Q: The target is the DNA-directed RNA polymerase sigma-70 factor from Micrococcales.

Target sequence: MLSGPTVQDRRFSRQSGGVDDSPDPSARDEAWFSALFDAHSRALYAYFLRRLPDGGRASDAEDLAAEVLATAWRRRDDVPDGAELPWLYRTAGYVLANHRRKMRALPVAVVPDEPDDVDPAQLATSDDAVRSVLARLSPRDRRILLLVAWDGLSGDDLARVLGVSRGGADAALSRARARLRDAWDAHEQAVDA

Starting minibinder: MSSPVLPVNLVALIFPDEAGSVDELVEILKERFPDVSDEDWEEVRRDLSNSPLFRETLERNRQ

Predicted starting complex, target first:
Amino acid sequence: MLSGPTVQDRRFSRQSGGVDDSPDPSARDEAWFSALFDAHSRALYAYFLRRLPDGGRASDAEDLAAEVLATAWRRRDDVPDGAELPWLYRTAGYVLANHRRKMRALPVAVVPDEPDDVDPAQLATSDDAVRSVLARLSPRDRRILLLVAWDGLSGDDLARVLGVSRGGADAALSRARARLRDAWDAHEQAVDA
Amino acid sequence: MSSPVLPVNLVALIFPDEAGSVDELVEILKERFPDVSDEDWEEVRRDLSNSPLFRETLERNRQ
Repeated sequence: MLSGPTVQDRRFSRQSGGVDDSPDPSARDEAWFSALFDAHSRALYAYFLRRLPDGGRASDAEDLAAEVLATAWRRRDDVPDGAELPWLYRTAGYVLANHRRKMRALPVAVVPDEPDDVDPAQLATSDDAVRSVLARLSPRDRRILLLVAWDGLSGDDLARVLGVSRGGADAALSRARARLRDAWDAHEQAVDA
Repeated sequence: MSSPVLPVNLVALIFPDEAGSVDELVEILKERFPDVSDEDWEEVRRDLSNSPLFRETLERNRQ
């Protein structure tokens, strides 16, 4: 079924002035997927590129972004209209967490209940202070902070990625920022000797 | 790669509510990141200006 959608039934796509092949969101077809890919493939690639180590990461980032988009095709009926990017980022978090589990040679049957998609040692940054500070934070706080600071999410989009209410996301971000400040201040005091 | 930009954007989340503009926030951040190039600072400015969170916070602080 997912081996390549064909053009859906066009006999009902009549418009004044000509035939219009506008996608039907409820019938998510090849045109819908092509639009999704065109709109978001660069953002997904950048998401993975920022979260992978330097060596070989561009190839892994391409493969992981492709995996997310393939998942969106398989589950196309589940992708919310008007909220596609948050859905893709949520999926990307699970895909990256699974990729890291495989790279650590963990048993396949041992899968964490919650995605841990940020490993401070593997981030695309050379700043030791940032890595040290992020290592002091919970996996959830790291994930929230990077979604906001690097991927530009906020408000309802952040809430959708986290799977919580808008108020829940706002509160979680507020707490994560406070813990980031505490971790940063502690780091600066430690190097002040 | 935007490696120097990513640390700057993260630290910007904790820096001071009294900045009234992106330019002012960038000057505060430069004290902590002296080796970041002018080209990378332009990327930081763009990221901060496009972030709804930072834009709302900075506009509030201008009052």

A: Every structure and outcome discussed here is a prediction, and none comes from a measurement.

Q: What does Leu13Phe do in the binder's first helix?

A: It is predicted to bind worse than the starting design, which remains the reference. Leucine rests against target Leu145 and Ala149, with a backbone hydrogen bond to Arg177. Phenylalanine keeps that bond and Leu145 but trades Ala149 for Val148, Leu173 and Arg177. The ring reaches more of the target, yet perhaps fits this spot less comfortably.

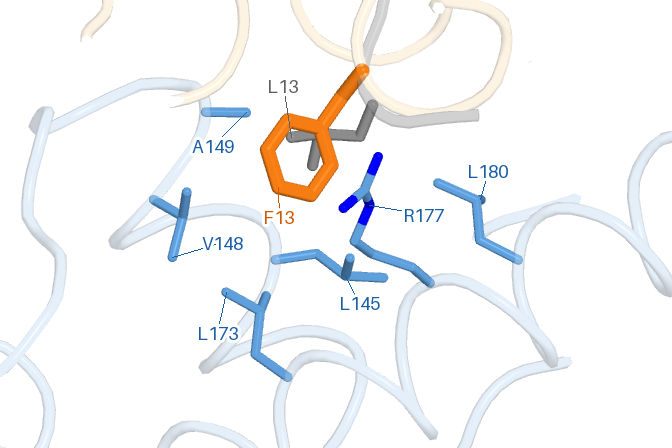
Leu13Phe, with the old side chain gray, the new one orange, and target residues including Leu145, Ala149 and Arg177 blue. Each close-up shows one of several predicted models, with close polar atoms joined by dashes; the discussion ignores those that don't recur across predictions.

Q: What about Leu13Met together with Leu53Lys, in the fourth helix?

A: The pair is also predicted to bind worse. Methionine keeps leucine's contacts and adds packing against target Val148 and Arg177. Lysine gives up the hydrophobic contact with target Leu173 and only grazes Val148, Leu153 and Ser154. That loss is a plausible cost, but either mutation could be responsible.

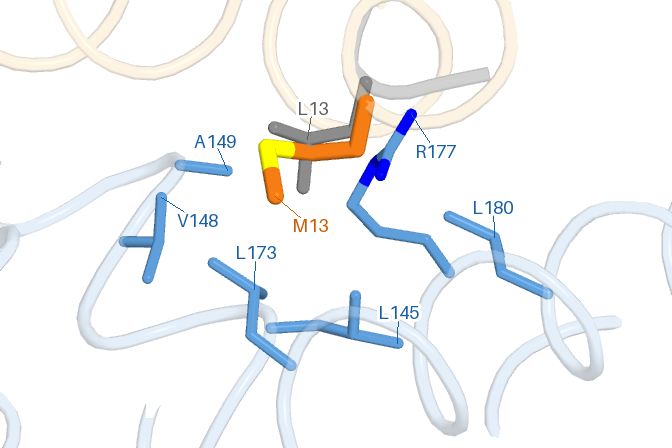
Leu13Met beside target Leu145, Val148, Ala149 and Arg177.

Q: How does Leu13Pro fare?

A: Predicted binding is far worse. The candidate has no reliable placement on the target, so its contacts are unknown. Proline lacks the amide hydrogen that a helix uses for bonding, and it probably distorts the stretch facing target Leu145 and Ala149.

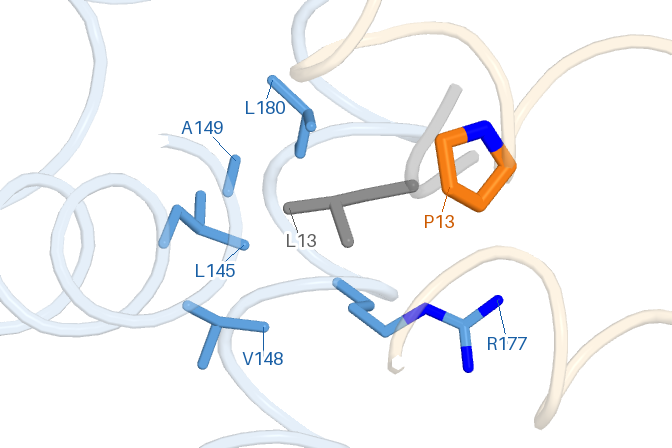
Leu13Pro with target Leu145, Ala149 and Arg177.

Q: And Leu53Arg alone?

A: This candidate is predicted to bind worse. Arginine lies against target Val148 instead of Leu173. Elsewhere, binder Asp17 gains a salt bridge to target Arg177 and binder Leu10 reaches target Leu146, but these do not compensate. A charged side chain seems a poor match for the hydrophobic surface facing position 53.

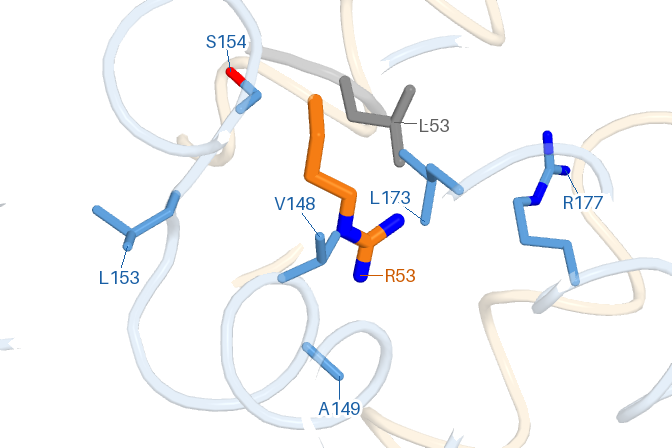
Leu53Arg near target Val148, Leu173 and Arg177.

Q: What happens when Leu13His is combined with its neighbour, Ile14Arg?

A: The combination is predicted to bind far worse, and no trustworthy pose emerges. In the reference, Leu13 covers target Leu145 and Ala149, while Ile14 sits against target Leu180, Arg181 and Trp184. Making both side chains polar probably undermines this packing, though their separate effects are unknown.

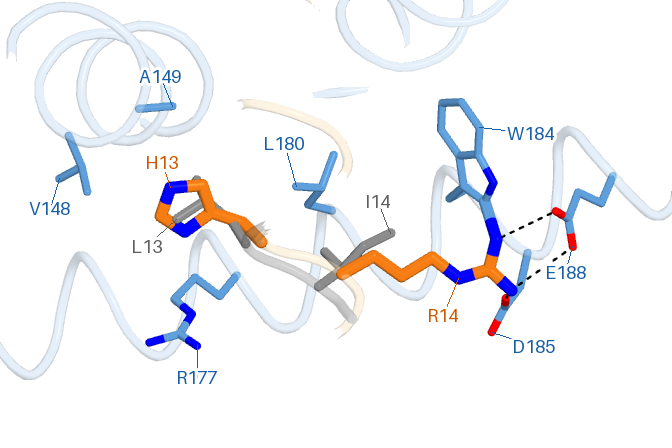
Leu13His and Ile14Arg with target Ala149, Arg177, Leu180 and Trp184.

Q: What does Leu6Trp do, earlier in the first helix?

A: It is predicted to bind about as well as the reference. Leucine touches target Trp150 and makes a backbone hydrogen bond to it. Tryptophan loses the bond but spreads onto target Leu123, Thr125, Val130, Leu134 and Leu146. Meanwhile, binder Leu13 leaves target Leu145 and Ala149, so gains and losses may cancel. The mutation is not kept.

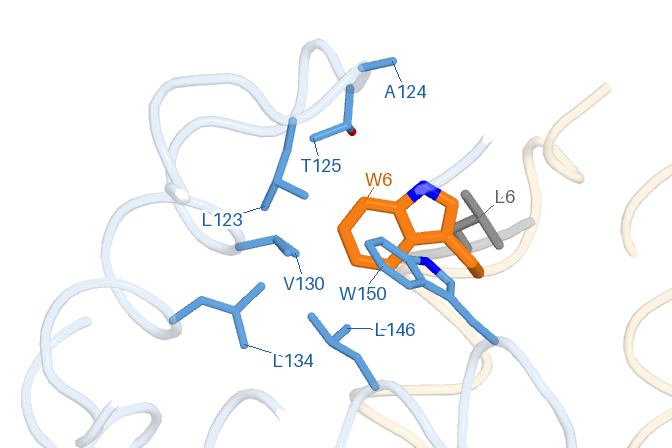
Leu6Trp among target Leu123, Val130, Leu134, Leu146 and Trp150.

Q: And Leu10Tyr, one helical turn along?

A: The candidate is predicted to bind far worse. Leucine nestles against target Leu134 and Leu180, whereas the tyrosine variant cannot be placed with confidence. A larger ring with a polar hydroxyl may be more than this hydrophobic site can accommodate.

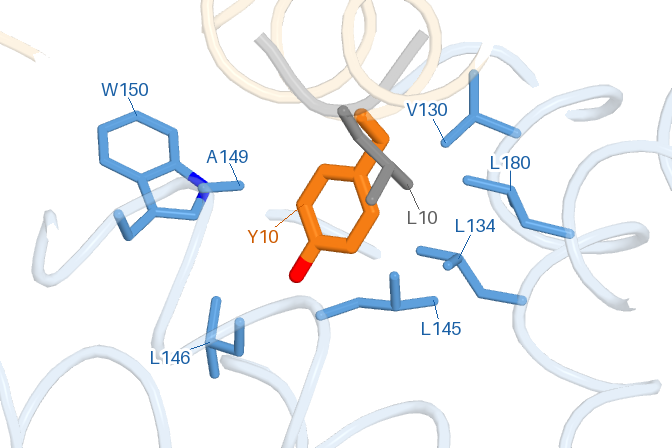
Leu10Tyr with target Leu134, Leu145, Leu146 and Leu180.

Q: What about Met1Val, in the binder's opening loop?

A: Predicted binding is essentially unchanged, and the reference stays. Methionine merely brushes target Arg57, and valine brushes target Asp54. Neither appears to contribute much to the interface.

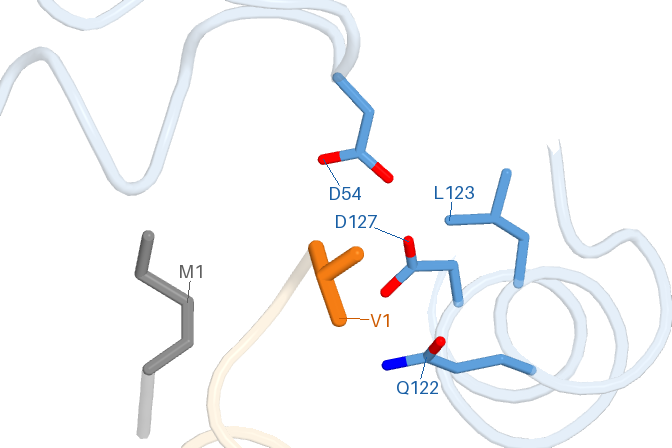
Met1Val near target Asp54 and Leu123, with the old binder laid onto the new pose.

Q: How does Leu53Phe compare?

A: It is predicted to bind far better and becomes the reference. Where leucine meets only target Leu173, phenylalanine spans Val148, Leu173 and Arg177. The broad, uncharged ring likely covers this patch more fully, since arginine also offers a surface for aromatic packing. Binder Asp17 gains a salt bridge to target Arg177 as well, but that bridge also forms with Leu53Arg, so it is unlikely to explain the gain alone.

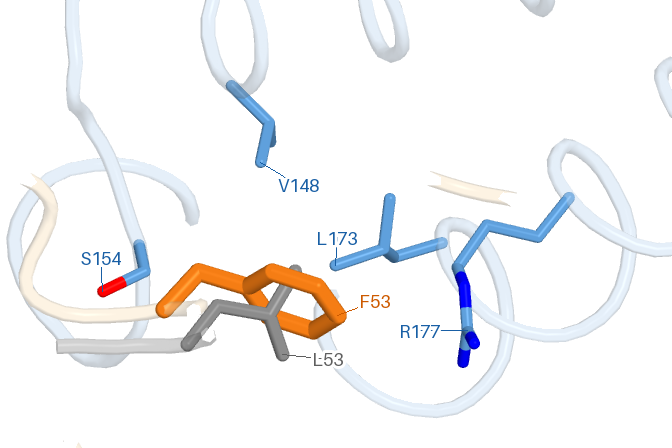
Leu53Phe beside target Val148, Leu173 and Arg177.

Q: From that reference, what does Phe53Ala do?

A: Binding is predicted to be far worse. Alanine loses target Leu173 and Arg177 and scarcely reaches Val148. A methyl group presumably leaves the patch uncovered, which supports the idea that the ring itself matters. Phe53 stays.

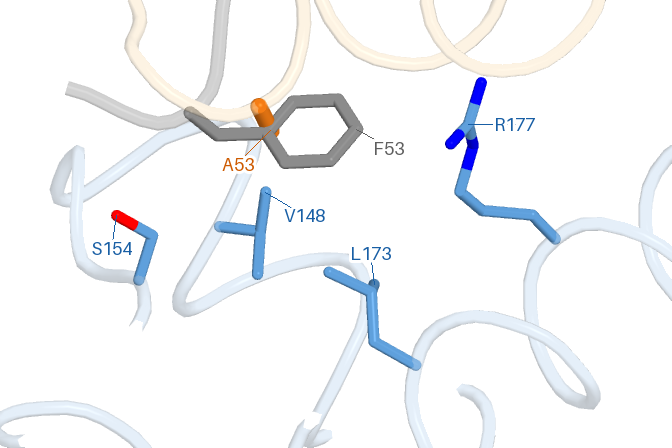
Phe53Ala with target Val148, Leu173 and Arg177.

Q: What about Ile14Pro with Glu56Pro?

A: Together they are predicted to bind far worse. Pro14 retains target Leu180 and Arg181 and makes a backbone hydrogen bond to the latter, but loses isoleucine's contact with Trp184. Binder position 56, in the fourth helix, has no lasting target contact before or after. Lost packing or strain in either helix could account for the result.

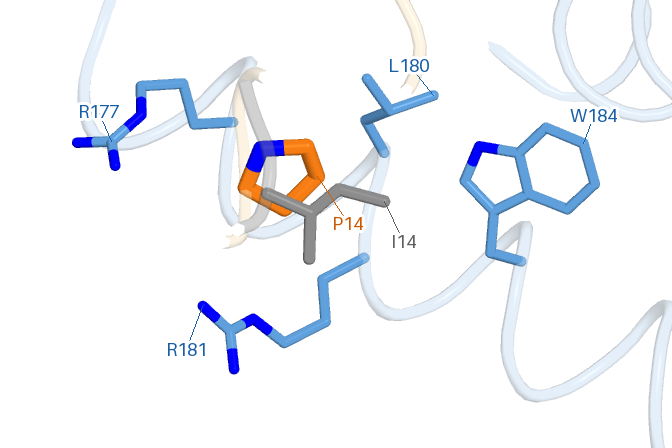
Ile14Pro beside target Leu180, Arg181 and Trp184.

Q: How does Leu10Tyr behave with Phe53 in the binder?

A: Again it is predicted to bind far worse. This time there is a pose, but it is shifted. Tyrosine keeps target Leu134, exchanges Leu180 for Leu145, Leu146 and Trp150, and hydrogen bonds to the backbone of Arg142. Binder Leu6 loses its backbone bond to target Trp150. The new contacts may reflect a binder pushed out of position to make room for the ring.

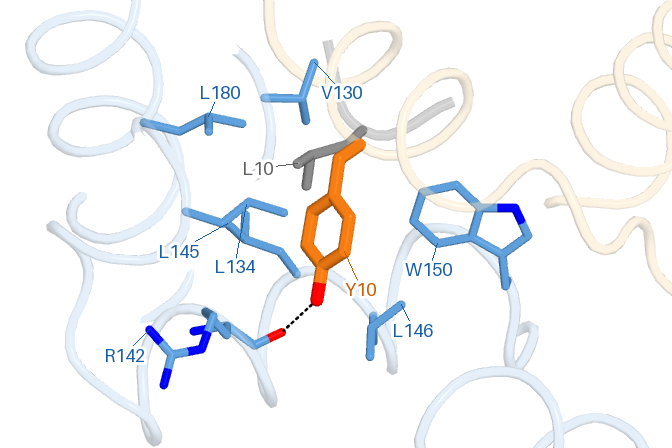
Leu10Tyr among target Leu134, Arg142, Leu145, Leu146 and Trp150.

Q: What comes of Ser2Ala, in the opening loop, plus Leu6Ala?

A: This candidate is predicted to bind much like the reference and is not carried forward. Ala2 skims target Ser126, as serine does, and also Ala124. Ala6 loses target Arg50 but keeps both the packing and the backbone hydrogen bond with Trp150. This suggests that position 6 does not need a large side chain.

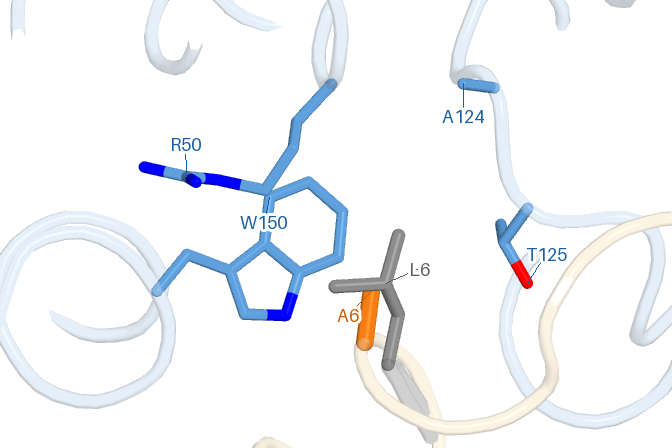
Leu6Ala near target Arg50 and Trp150.

Q: And Ser2Met by itself?

A: There is no clear change in predicted binding, so serine stays. Methionine replaces a faint touch on target Ser126 with packing against Ala124, which binder Leu6 now reaches too. Extra contact at this edge seems to count for little.

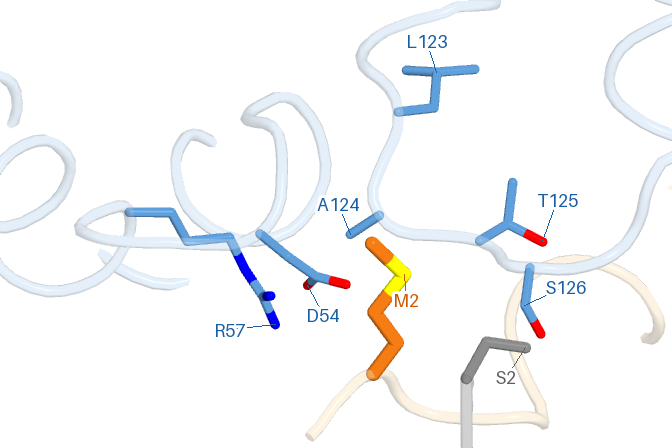
Ser2Met near target Ala124 and Ser126, with the old binder laid onto the new pose.

Q: What about Val11Ala in the first helix with Arg32Ile in the second?

A: The pair is predicted to bind worse. Ala11 still meets target Trp184, though with a smaller side chain, and Ile32 loses arginine's marginal contact with target Glu188. Binder Ser3 and Asn9 gain hydrogen bonds to the target backbone, while binder Leu6 loses target Arg50 and its bond to Trp150. These mixed changes do not single out either mutation.

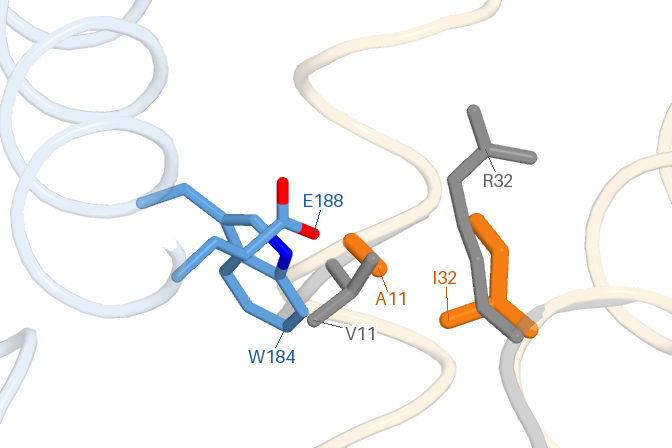
Val11Ala and Arg32Ile with target Trp184 and Glu188.

Q: What does Leu6Trp do on the current reference?

A: Here it is predicted to bind worse. Tryptophan keeps the packing and backbone bond with target Trp150 and swaps Arg50 for Ala124 and Thr125. The contacts do not clearly explain the drop. The same mutation is neutral on the starting design, so its effect appears to depend on the rest of the binder.

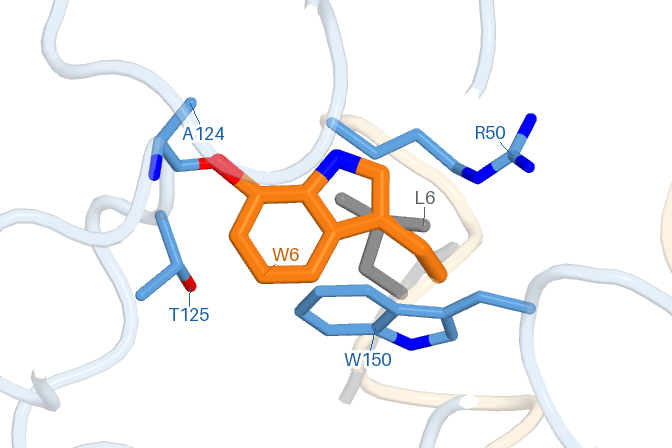
Leu6Trp beside target Arg50, Ala124, Thr125 and Trp150.

Q: How does Leu10His fare?

A: It is predicted to bind far worse, with no dependable pose. Leucine's partners, target Leu134 and Leu180, have no side-chain groups that could hydrogen bond with histidine. As with tyrosine, a rigid ring bearing polar atoms seems unsuited to this site.

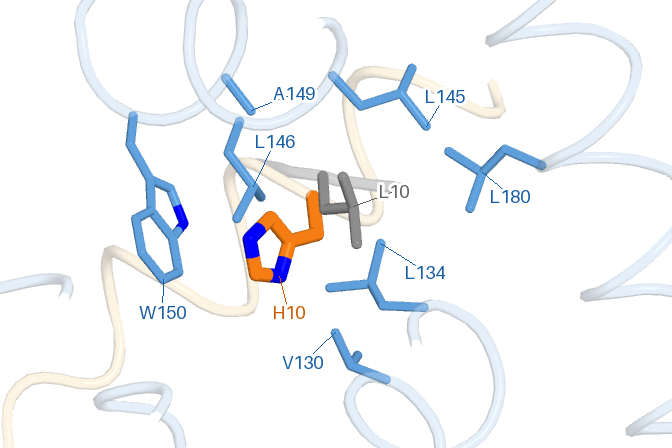
Leu10His with target Leu134, Leu145 and Leu180.

Q: What happens with Pro7Asp, in the first helix, and Arg32Gln?

A: This candidate is predicted to bind better and becomes the reference. Asp7 keeps proline's contacts with target Asp127 and Val130, adds Thr125, and hydrogen bonds to Ser126 and the backbone of Asp127. Gln32 exchanges a glancing contact with target Glu188 for a hydrogen bond to Trp184. Binder Phe33 also reaches target Val130, while binder Leu10 loses target Leu180. The new bonds may outweigh the repulsion between Asp7 and the nearby target Asp127, but neither mutation can be credited alone.

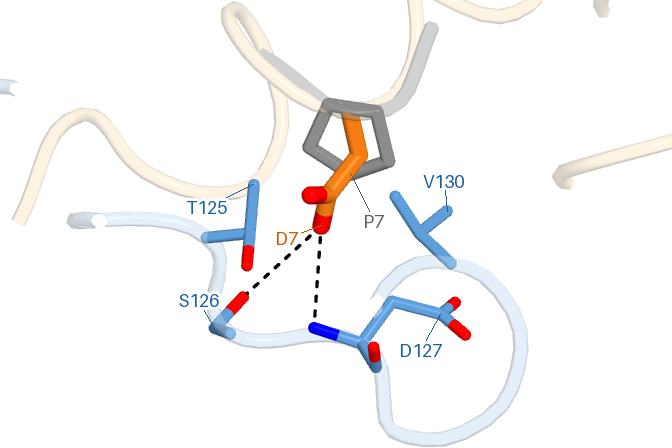
Pro7Asp beside target Thr125, Ser126, Asp127 and Val130.

Q: Which design is best overall?

A: The one carrying Pro7Asp, Arg32Gln and Leu53Phe. It is predicted to bind far better than the starting design, and its interface is modelled with confidence.

Final sequence: MSSPVLDVNLVALIFPDEAGSVDELVEILKEQFPDVSDEDWEEVRRDLSNSPFFRETLERNRQ

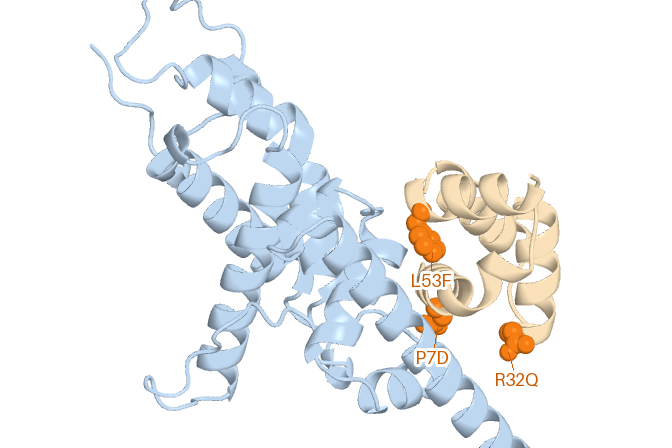
The whole final complex, with the target pale blue, the binder pale orange, and the side chains changed by Pro7Asp, Arg32Gln and Leu53Phe as orange spheres.

Q: What does this target want from a binder?

A: The predictions favor an aliphatic face on the binder's first helix. Leu10 sits against target Leu134 and Leu145, Val11 against target Trp184, Leu13 against target Leu145 and Ala149, and Ile14 against target Leu180, Arg181 and Trp184. The clearest gain comes from an aromatic ring at binder position 53, covering target Val148, Leu173 and Arg177.

Around that core, they favor polar partners. Binder Asp7 and Gln32, supported only as a pair, hydrogen bond to the target's Ser126 loop and Trp184 respectively, and binder Asp17 forms a salt bridge with target Arg177. Binder positions 1 and 2 seem tolerant, and position 6 appears to accept alanine while gaining nothing from tryptophan.

On the binder, the predictions argue against polar rings at position 10, phenylalanine or proline at 13, and small or positively charged side chains at 53. They also disfavor making 13 and 14 polar together, or placing prolines at both 14 and 56. Touching more target residues is not enough, since each side chain apparently has to suit the shape and chemistry of its own patch.